Mutating a nanobody against a bacterial zinc finger protein

The surface this nanobody covers lies toward the C-terminal end of its target, a bacterial zinc finger protein. It takes in one face of a helix, some short stretches of strand and the adjoining loops, with hydrophobic side chains set among charged ones. All structures and binding outcomes here come from computation, and none has been measured.

Target sequence: MGSESMLKEMVCITCPIGCHLTIRQDGEEIEVSGNTCPRGKQYAIAEMTHPTRMLTTTVVIKNAIYHQIPVISSAPIPFDKIEETMKLLKEVVVTAPVHEKDIIVKDIFGLGIDMIASRSMKRVD

Starting nanobody: QVQLQESGGGLVQAGGSLRLSCAASGNTSSIYGMGWYRQAPGKEREFVAAITRRGVTFYADSVKGRFTISRDNAKNTVYLQMNSLKPEDTAVYYCASNSGTYWGQGTQVTVSS

Computed backbone of the complex, before any changes:
């Protein structure tokens, strides 16, 4: 009765059913209810322990009409790696031409995630 | 087009130090960063450290304060100074450029207790 606990509700997005999940976290233990299948429980645990987000930003490009080109991550990046990823991307320089979906940075920090060009840019030099 | 050659691995006692080197050759003007990954038996490869052309450094949490990455731009070489080594640092260490676009062959580091 003296321990702090957390209660959270979310909707499972892993299948069309869209189960309403109730998550209770008591210390390090996570209890999930409301899931119709085991994937709902796995989804809730992942969201509570390792939040991730897709990253969109720009990197420097040379020999193009613009000085920067937009890039997007190939998969959601762990939230606690976003700042380091942005720091790395400020160091990246590419040279035109670049084609949409070209890999700009491969396998960032060993995460299995690439940064990909989200548009094409022609060489103007 | 880029070749990476690691050196400096070996056997060392826990608490000891080792210095790894990675020399790059070929089309080195395309390299914006170089770094190190490692793989222990039965484990997935993990990021260790990286340094960019302009000298910005990155470290995995498990090595911060113990490992230092540096570079010699004139030689296209990066160094990993590994201090206070622990048995869990035992792994094959791979040099990589541009976040894993190019890889070296690996050098074994073994830390005995």
């Amino acid at each position: 009765m003296g321990s702090e606990s957390m209660l959270k509700e979310m909707v499972c997005i892993t299948c069309p059913i869209g189960c309403h999940l109730t998550i209770r976290q008591d210390g390090e233990e996570i209890e999930v209810s409301g899931n119709t299948c085991p994937r709902g429980k796995q989804y809730a645990i992942a969201e509570m322990t390792h939040p991730t987000r897709m990253l969109t930003t720009t990197v420097v490009i040379k020999n193009a009409i613009y000085h920067q080109i937009p890039v997007i991550s190939s998969a959601p990046i762990p939230f606690d790696k976003i700042e380091e990823t942005m720091k790395l991307l400020k160091e990246v320089v590419v040279t035109a031409p670049v084609h949409e979906k070209d890999i700009i940075v491969k396998d960032i920090f060993g995460l299995g995630i690439d940064m990909i060009a989200s548009r094409s840019m022609k060489r103007v030099d | 087009q880029v070749q990476l050659q690691e050196s400096g691995g070996g056997l060392v006692q826990a608490g000891g130090s080792l210095r790894l080197s990675c020399a790059a050759s070929g089309n080195t003007s395309s390299i914006y960063g170089m770094g190190w990954y490692r793989q222990a038996p039965g484990k997935e490869r993990e990021f260790v450290a990286a340094i960019t052309r302009r000298g910005v450094t990155f470290y995995a949490d498990s090595v911060k304060g113990r490992f230092t990455i540096s570079r010699d731009n004139a030689k296209n070489t990066v160094y990993l100074q590994m201090n206070s080594l622990k048995p869990e640092d035992t792994a094959v260490y791979y040099c990589a450029s541009n976040s894993g676009t190019y890889w070296g062959q690996g050098t074994q580091v073994t830390v005995s207790s």

Numbering runs sequentially along each chain and follows no antibody scheme. Every mutant is made from the best design so far, beginning with the starting nanobody, and the swaps are always in the binder.

Mutant 1. R54G and F58P go into CDR2 together. R54 forms a salt bridge with target E91, while F58 rests against target E84, K87, L88 and F109. The binder bearing both is predicted to stick to the target worse than the starting design. The model cannot place it reliably, so there are no new contacts to read. Losing a charge pair and a large hydrophobic ring could each hurt, and this mutant does not separate the two.

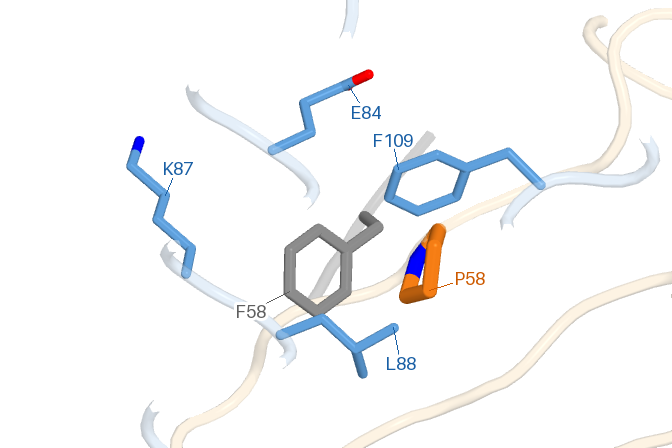
The F58P swap beside target E84, K87, L88 and F109, with the old side chain in gray, the new one in orange and target residues in blue. Throughout, dashed lines are the polar contacts of just the one model drawn; the description keeps to bonds found in a majority of the models.

Mutant 2. F58Y adds a hydroxyl to the ring that lies against target E84, K87, L88 and F109. In its presence, predicted binding appears greatly diminished, and no dependable binding arrangement emerges. My inference is that the ring sits in a close, largely nonpolar space where a hydroxyl is hard to accommodate. F58 stays.

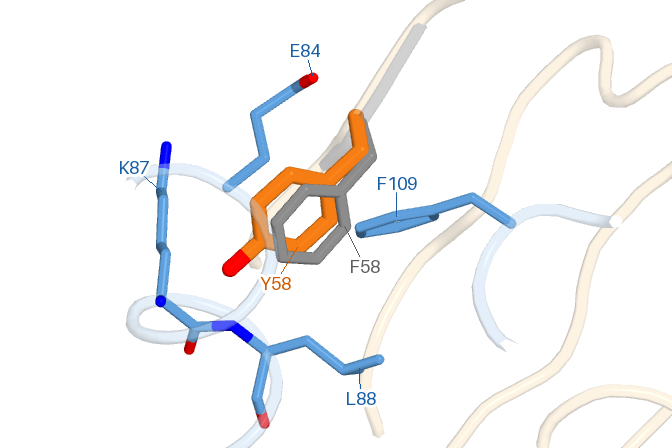
F58Y laid onto the earlier design's pose, with target E84, K87, L88 and F109.

Mutant 3. G33V puts a side chain on a CDR1 position that has no consistent contact with the target. The prediction is that it may render the binder far more potent at binding than the starting design. V33 now meets target L88, and binder S99 gains a hydrogen bond to the backbone of target K106. Valine probably fills a gap beside the leucine, and it may also steady the loop, since glycine is so flexible. This becomes the best design so far.

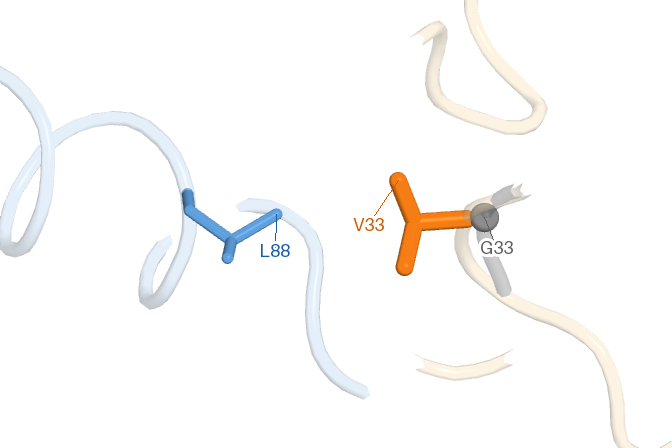
The G33V swap with target L88.

Mutant 4. V33L lengthens the side chain that touches target L88. The variant's predicted affinity decreases. Leucine still reaches L88, so the contacts alone don't explain the drop. With glycine and leucine both behind valine, the space seems to suit a compact, branched side chain, and V33 is kept.

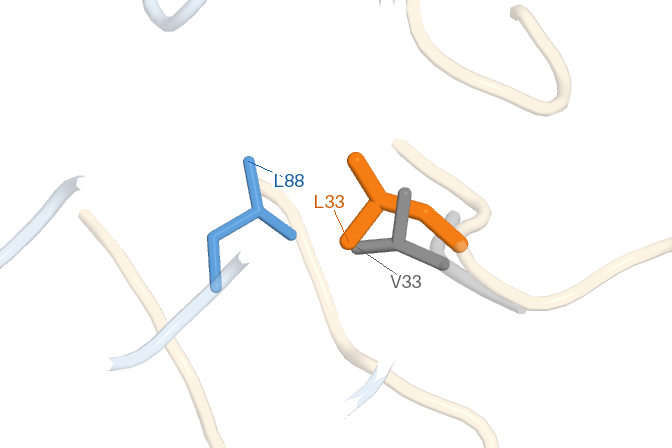
The V33L swap with target L88.

Mutant 5. S29D in CDR1 is paired with G100A in CDR3. S29 has no lasting target contact, and G100 makes a backbone-to-backbone hydrogen bond with target K106. Judged against the best design so far, this variant's modelled hold is firmer. A100 keeps the hydrogen bond and adds nonpolar contact with K106, while framework Y37 gains a hydrogen bond to the backbone of target D107. D29 stays clear of the target. That makes alanine the more obvious explanation, but neither swap is tested alone, so the credit belongs to the pair. Both are carried forward.

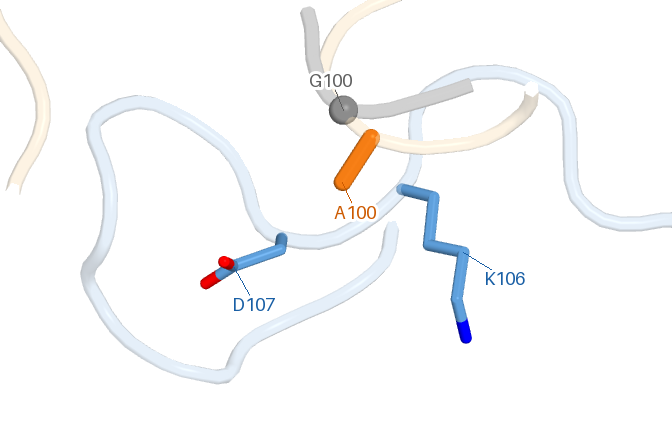
The G100A swap with target K106 and D107.

Mutant 6. A100K replaces the alanine that sits against target K106 and bonds to its backbone. This one is predicted to bind much more loosely. Position 100 loses its regular contacts, backbone bond included. Binder V56 also comes away from target K87, though F58 picks up target E84. A long, positive side chain next to the target's own lysine probably cannot fit where glycine and alanine do. A100 stays.

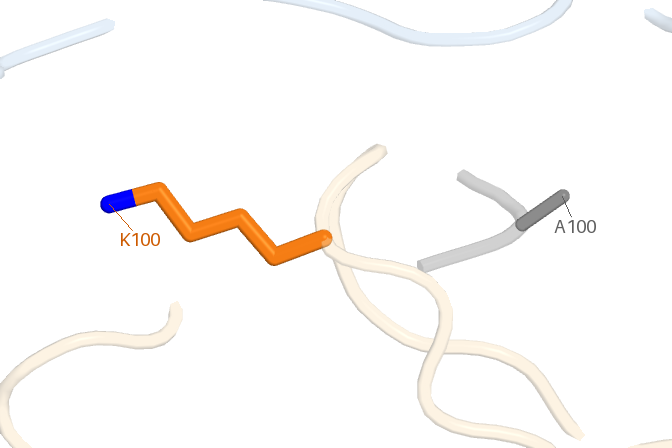
A100K with the old binder laid onto the new pose, and no target residue close enough to draw.

Mutant 7. T57P changes a CDR2 residue that only grazes target K87. The binder bearing it is expected to stick about as well as the best design so far. Proline makes no steady contact, which suggests that the threonine's light touch contributes little, even right next to F58. The swap is not adopted.

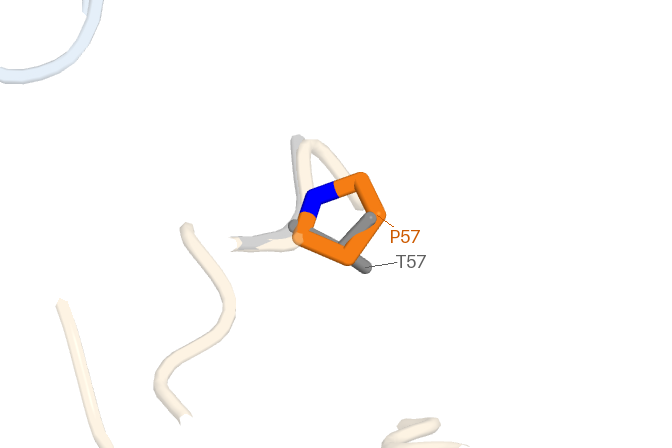
The T57P swap, with no target residue near enough to show.

Mutant 8. T101L alters a CDR3 residue that just brushes target K106. With it present, computed binding appears enhanced. L101 lies against both I103 and K106 of the target. Lysine has a hydrocarbon stem beneath its charged tip, and together with the isoleucine this likely offers a greasy patch that short, polar threonine cannot cover. L101 joins the best design so far.

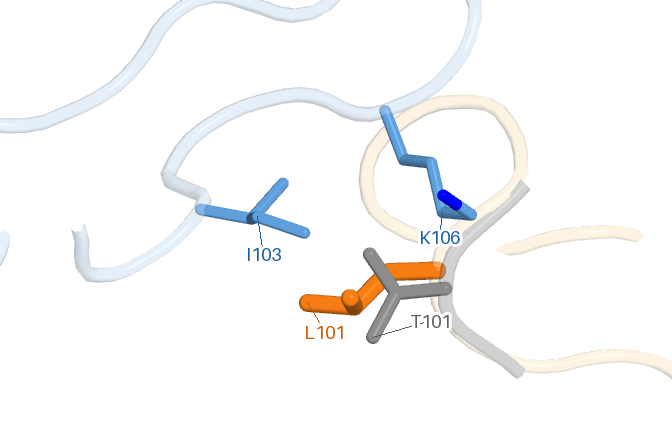
The T101L swap with target I103 and K106.

Mutant 9. Y32I in CDR1 is combined with F58Y. Y32 contacts target V92 and I104 and hydrogen bonds to the I104 backbone, while F58 lies against target K87, L88 and F109. The model suggests the pair may make the binder far less potent at binding, and it finds no trustworthy placement. Isoleucine has no hydroxyl to offer the target's backbone, but F58Y was already damaging alone, so the effect of Y32I can't be isolated. Neither is kept.

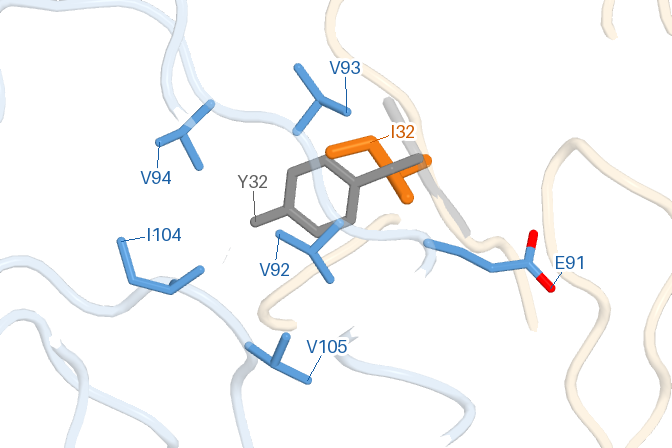
The Y32I swap with target E91, V92, V93, V94, I104 and V105.

Mutant 10. F58K trades the ring against target K87, L88 and F109 for a flexible, positive side chain. Predicted affinity decreases sharply. K58 forms a salt bridge with target E84 and still touches F109, but it leaves K87 and L88 and comes near the like charge of target K81. Binder V56 loses target K87 and E91, while binder Y32 and R54 gain contacts with target V105 and E91, respectively. A salt bridge at an exposed surface apparently cannot pay for the lost hydrophobic fit, so F58 remains.

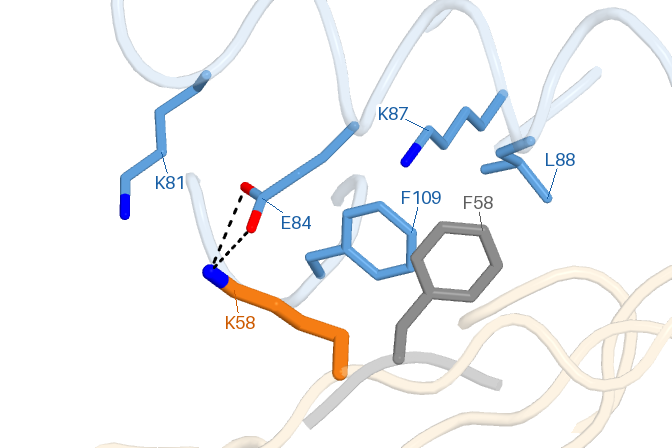
The F58K swap with target K81, E84, K87, L88 and F109.

Mutant 11. T28I changes a CDR1 residue with no regular target contact. Against the best design so far, its predicted hold is neither appreciably firmer nor looser. Isoleucine does not engage the target either, and extra hydrophobicity presumably earns nothing without a surface to bury it against. T28 stays.

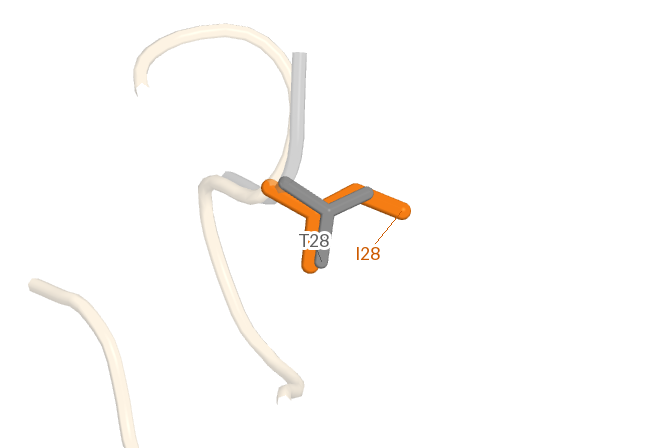
The T28I swap, with no target residue within drawing range.

Mutant 12. T52I in CDR2 comes with L101F in CDR3. T52 touches target E91 and hydrogen bonds to it, and L101 covers target I103 and K106. The double mutant is computed to bind far more loosely. I52 still touches E91 but cannot supply the hydrogen bond, and F101 only skims the leucine's partners. Binder Y32 also loses its packing against target I104, and V56 parts from target K87 and E91. The missing hydroxyl, the bulkier ring or both could be responsible, and both swaps are dropped.

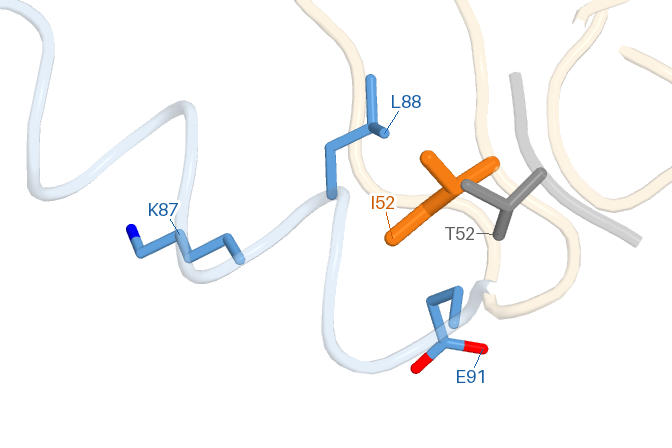
The T52I swap with target K87, L88 and E91.

Mutant 13. F58Y is tried alone again, now in a binder carrying D29, V33, A100 and L101, where F58 touches target K87, L88 and F109. This binder is predicted to stick much worse than the best design so far. Here there is a structure to inspect: Y58 keeps those neighbours and even hydrogen bonds to the L88 backbone, but binder V33 loses its contact with L88. Making room for the hydroxyl may shift the helix away from the valine. A new hydrogen bond need not be a net gain, and F58 is retained.

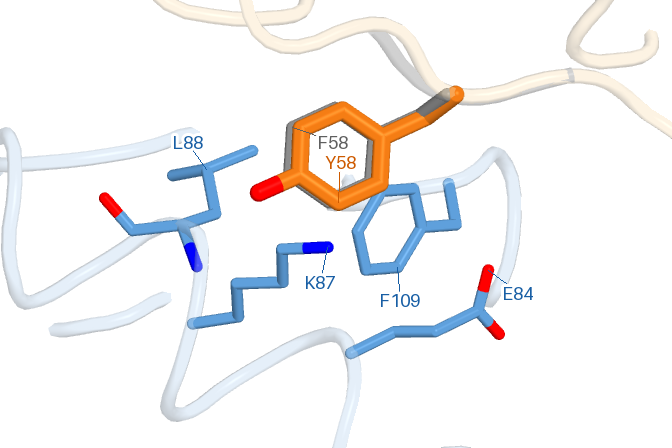
The F58Y swap with target E84, K87, L88 and F109.

Mutant 14. T52D replaces the threonine that hydrogen bonds to target E91. In its presence, modelled binding appears strongly diminished. D52 stays against E91 without the bond. Binder V33 loses target L88, V56 loses E91, and binder N98 loses its backbone hydrogen bond with target K106. Like isoleucine, aspartate lacks a hydroxyl to donate, and it also puts a negative charge beside a glutamate, which plausibly unsettles the wider interface. T52 stays.

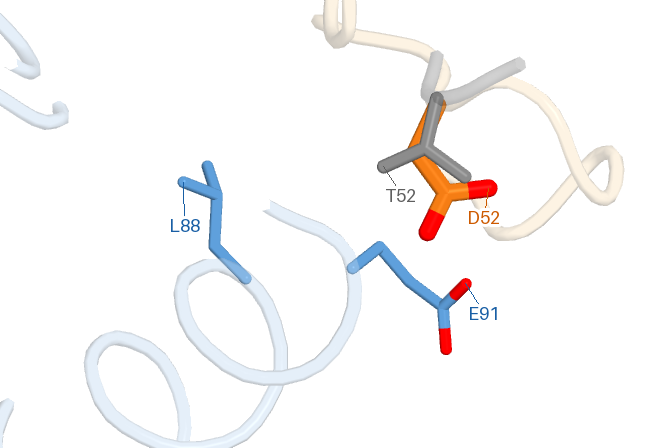
The T52D swap with target L88 and E91.

Mutant 15. F58L puts a smaller, still hydrophobic side chain in place of the ring touching target K87, L88 and F109. By prediction, it may leave the binder far less potent at binding. L58 holds on to F109 alone. The rest of CDR2 rearranges its contacts: T52 reaches target L88, the backbones of R53 and R54 hydrogen bond to target E91, and V56 loses E91. Taken with tyrosine and lysine, this suggests the site needs the size and flat shape of phenylalanine as well as its nonpolar character. The swap is discarded.

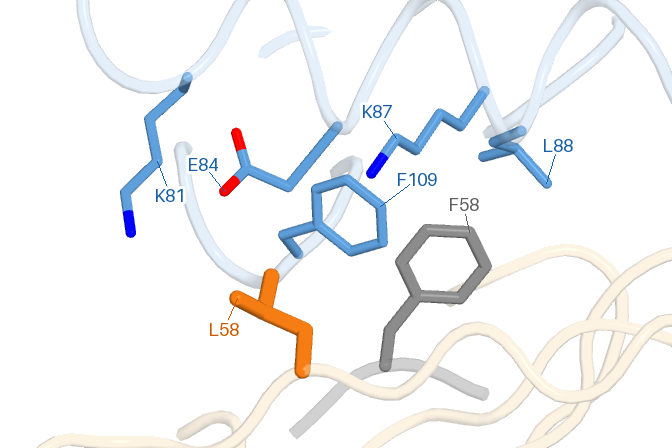
The F58L swap with target K81, E84, K87, L88 and F109.

Mutant 16. L101M exchanges the leucine on target I103 and K106 for an unbranched side chain of similar size. Predicted affinity is roughly maintained. Methionine keeps I103 and trades K106 for target I104, so this patch seems to accept more than one medium-sized, flexible hydrophobic residue. With no clear gain, L101 is kept.

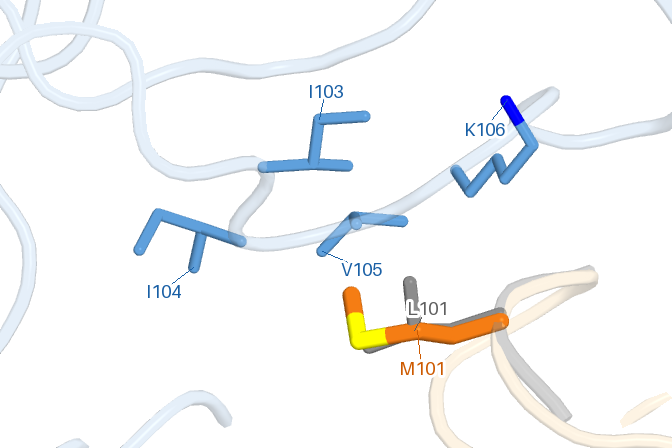
The L101M swap with target I103, I104, V105 and K106.

Mutant 17. Y32L removes the tyrosine that lies on target V92 and I104 and hydrogen bonds to the I104 backbone. Compared with the best design so far, the variant's computed hold is much looser. L32 makes only glancing contact with target V92, V93, V94 and I104, the hydrogen bond is gone, and binder L101 slips off target I103. Tyrosine likely serves this site by providing both a broad ring and a hydroxyl, neither of which leucine or isoleucine has. Y32 stays.

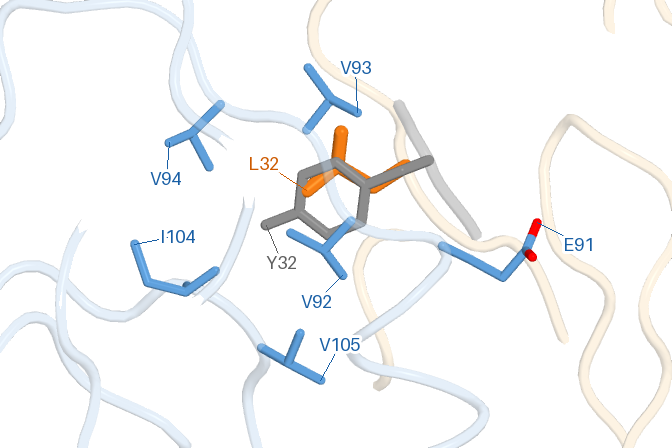
The Y32L swap with target E91, V92, V93, V94, I104 and V105.

The best design overall is mutant 8, which carries S29D, G33V, G100A and T101L. It is predicted to bind far better than the starting nanobody, and its interface is modelled with confidence.

Final nanobody: QVQLQESGGGLVQAGGSLRLSCAASGNTDSIYVMGWYRQAPGKEREFVAAITRRGVTFYADSVKGRFTISRDNAKNTVYLQMNSLKPEDTAVYYCASNSALYWGQGTQVTVSS

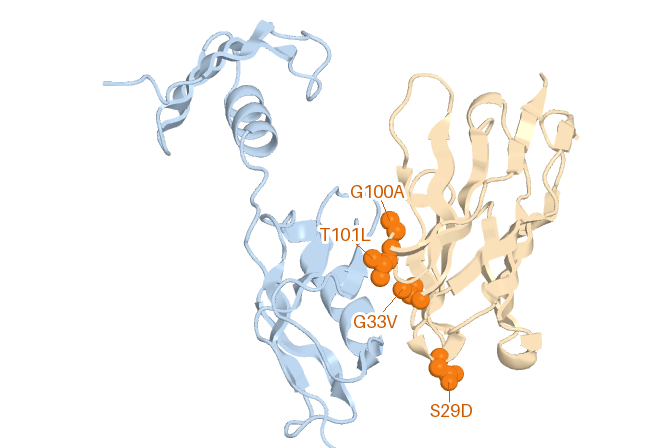
The whole final complex, with the target in pale blue, the binder in pale orange and the side chains that differ from the start as orange spheres.

So what does this target want? Around target L88 and F109, the predictions favor closely fitted hydrophobic residues: phenylalanine at binder position 58 and a compact valine at 33, with framework F47 also resting on F109. At target E91 they favor a hydrogen bond donor, T52. The final model adds a salt bridge from binder R54 to E91, with V56 lying across target K87 and E91.

Along the target's stretch from I103 to D107, the predictions favor backbone hydrogen bonds supported by nonpolar contact. That means tyrosine at binder position 32 for target V92 and I104, a small residue such as alanine at 100, and leucine or methionine at 101. Binder N98 and A100 pair with the backbone of target K106, while framework Y37 and R45 meet target D107 through a hydrogen bond and a salt bridge, though N98, Y37 and R45 are never varied.

The predictions argue against tyrosine, lysine or leucine at 58, leucine at 33, a negative charge at 52, lysine at 100 and an aliphatic replacement for Y32. The swaps tried at 28 and 57, which have little or no contact with the target, leave predicted binding about where it was.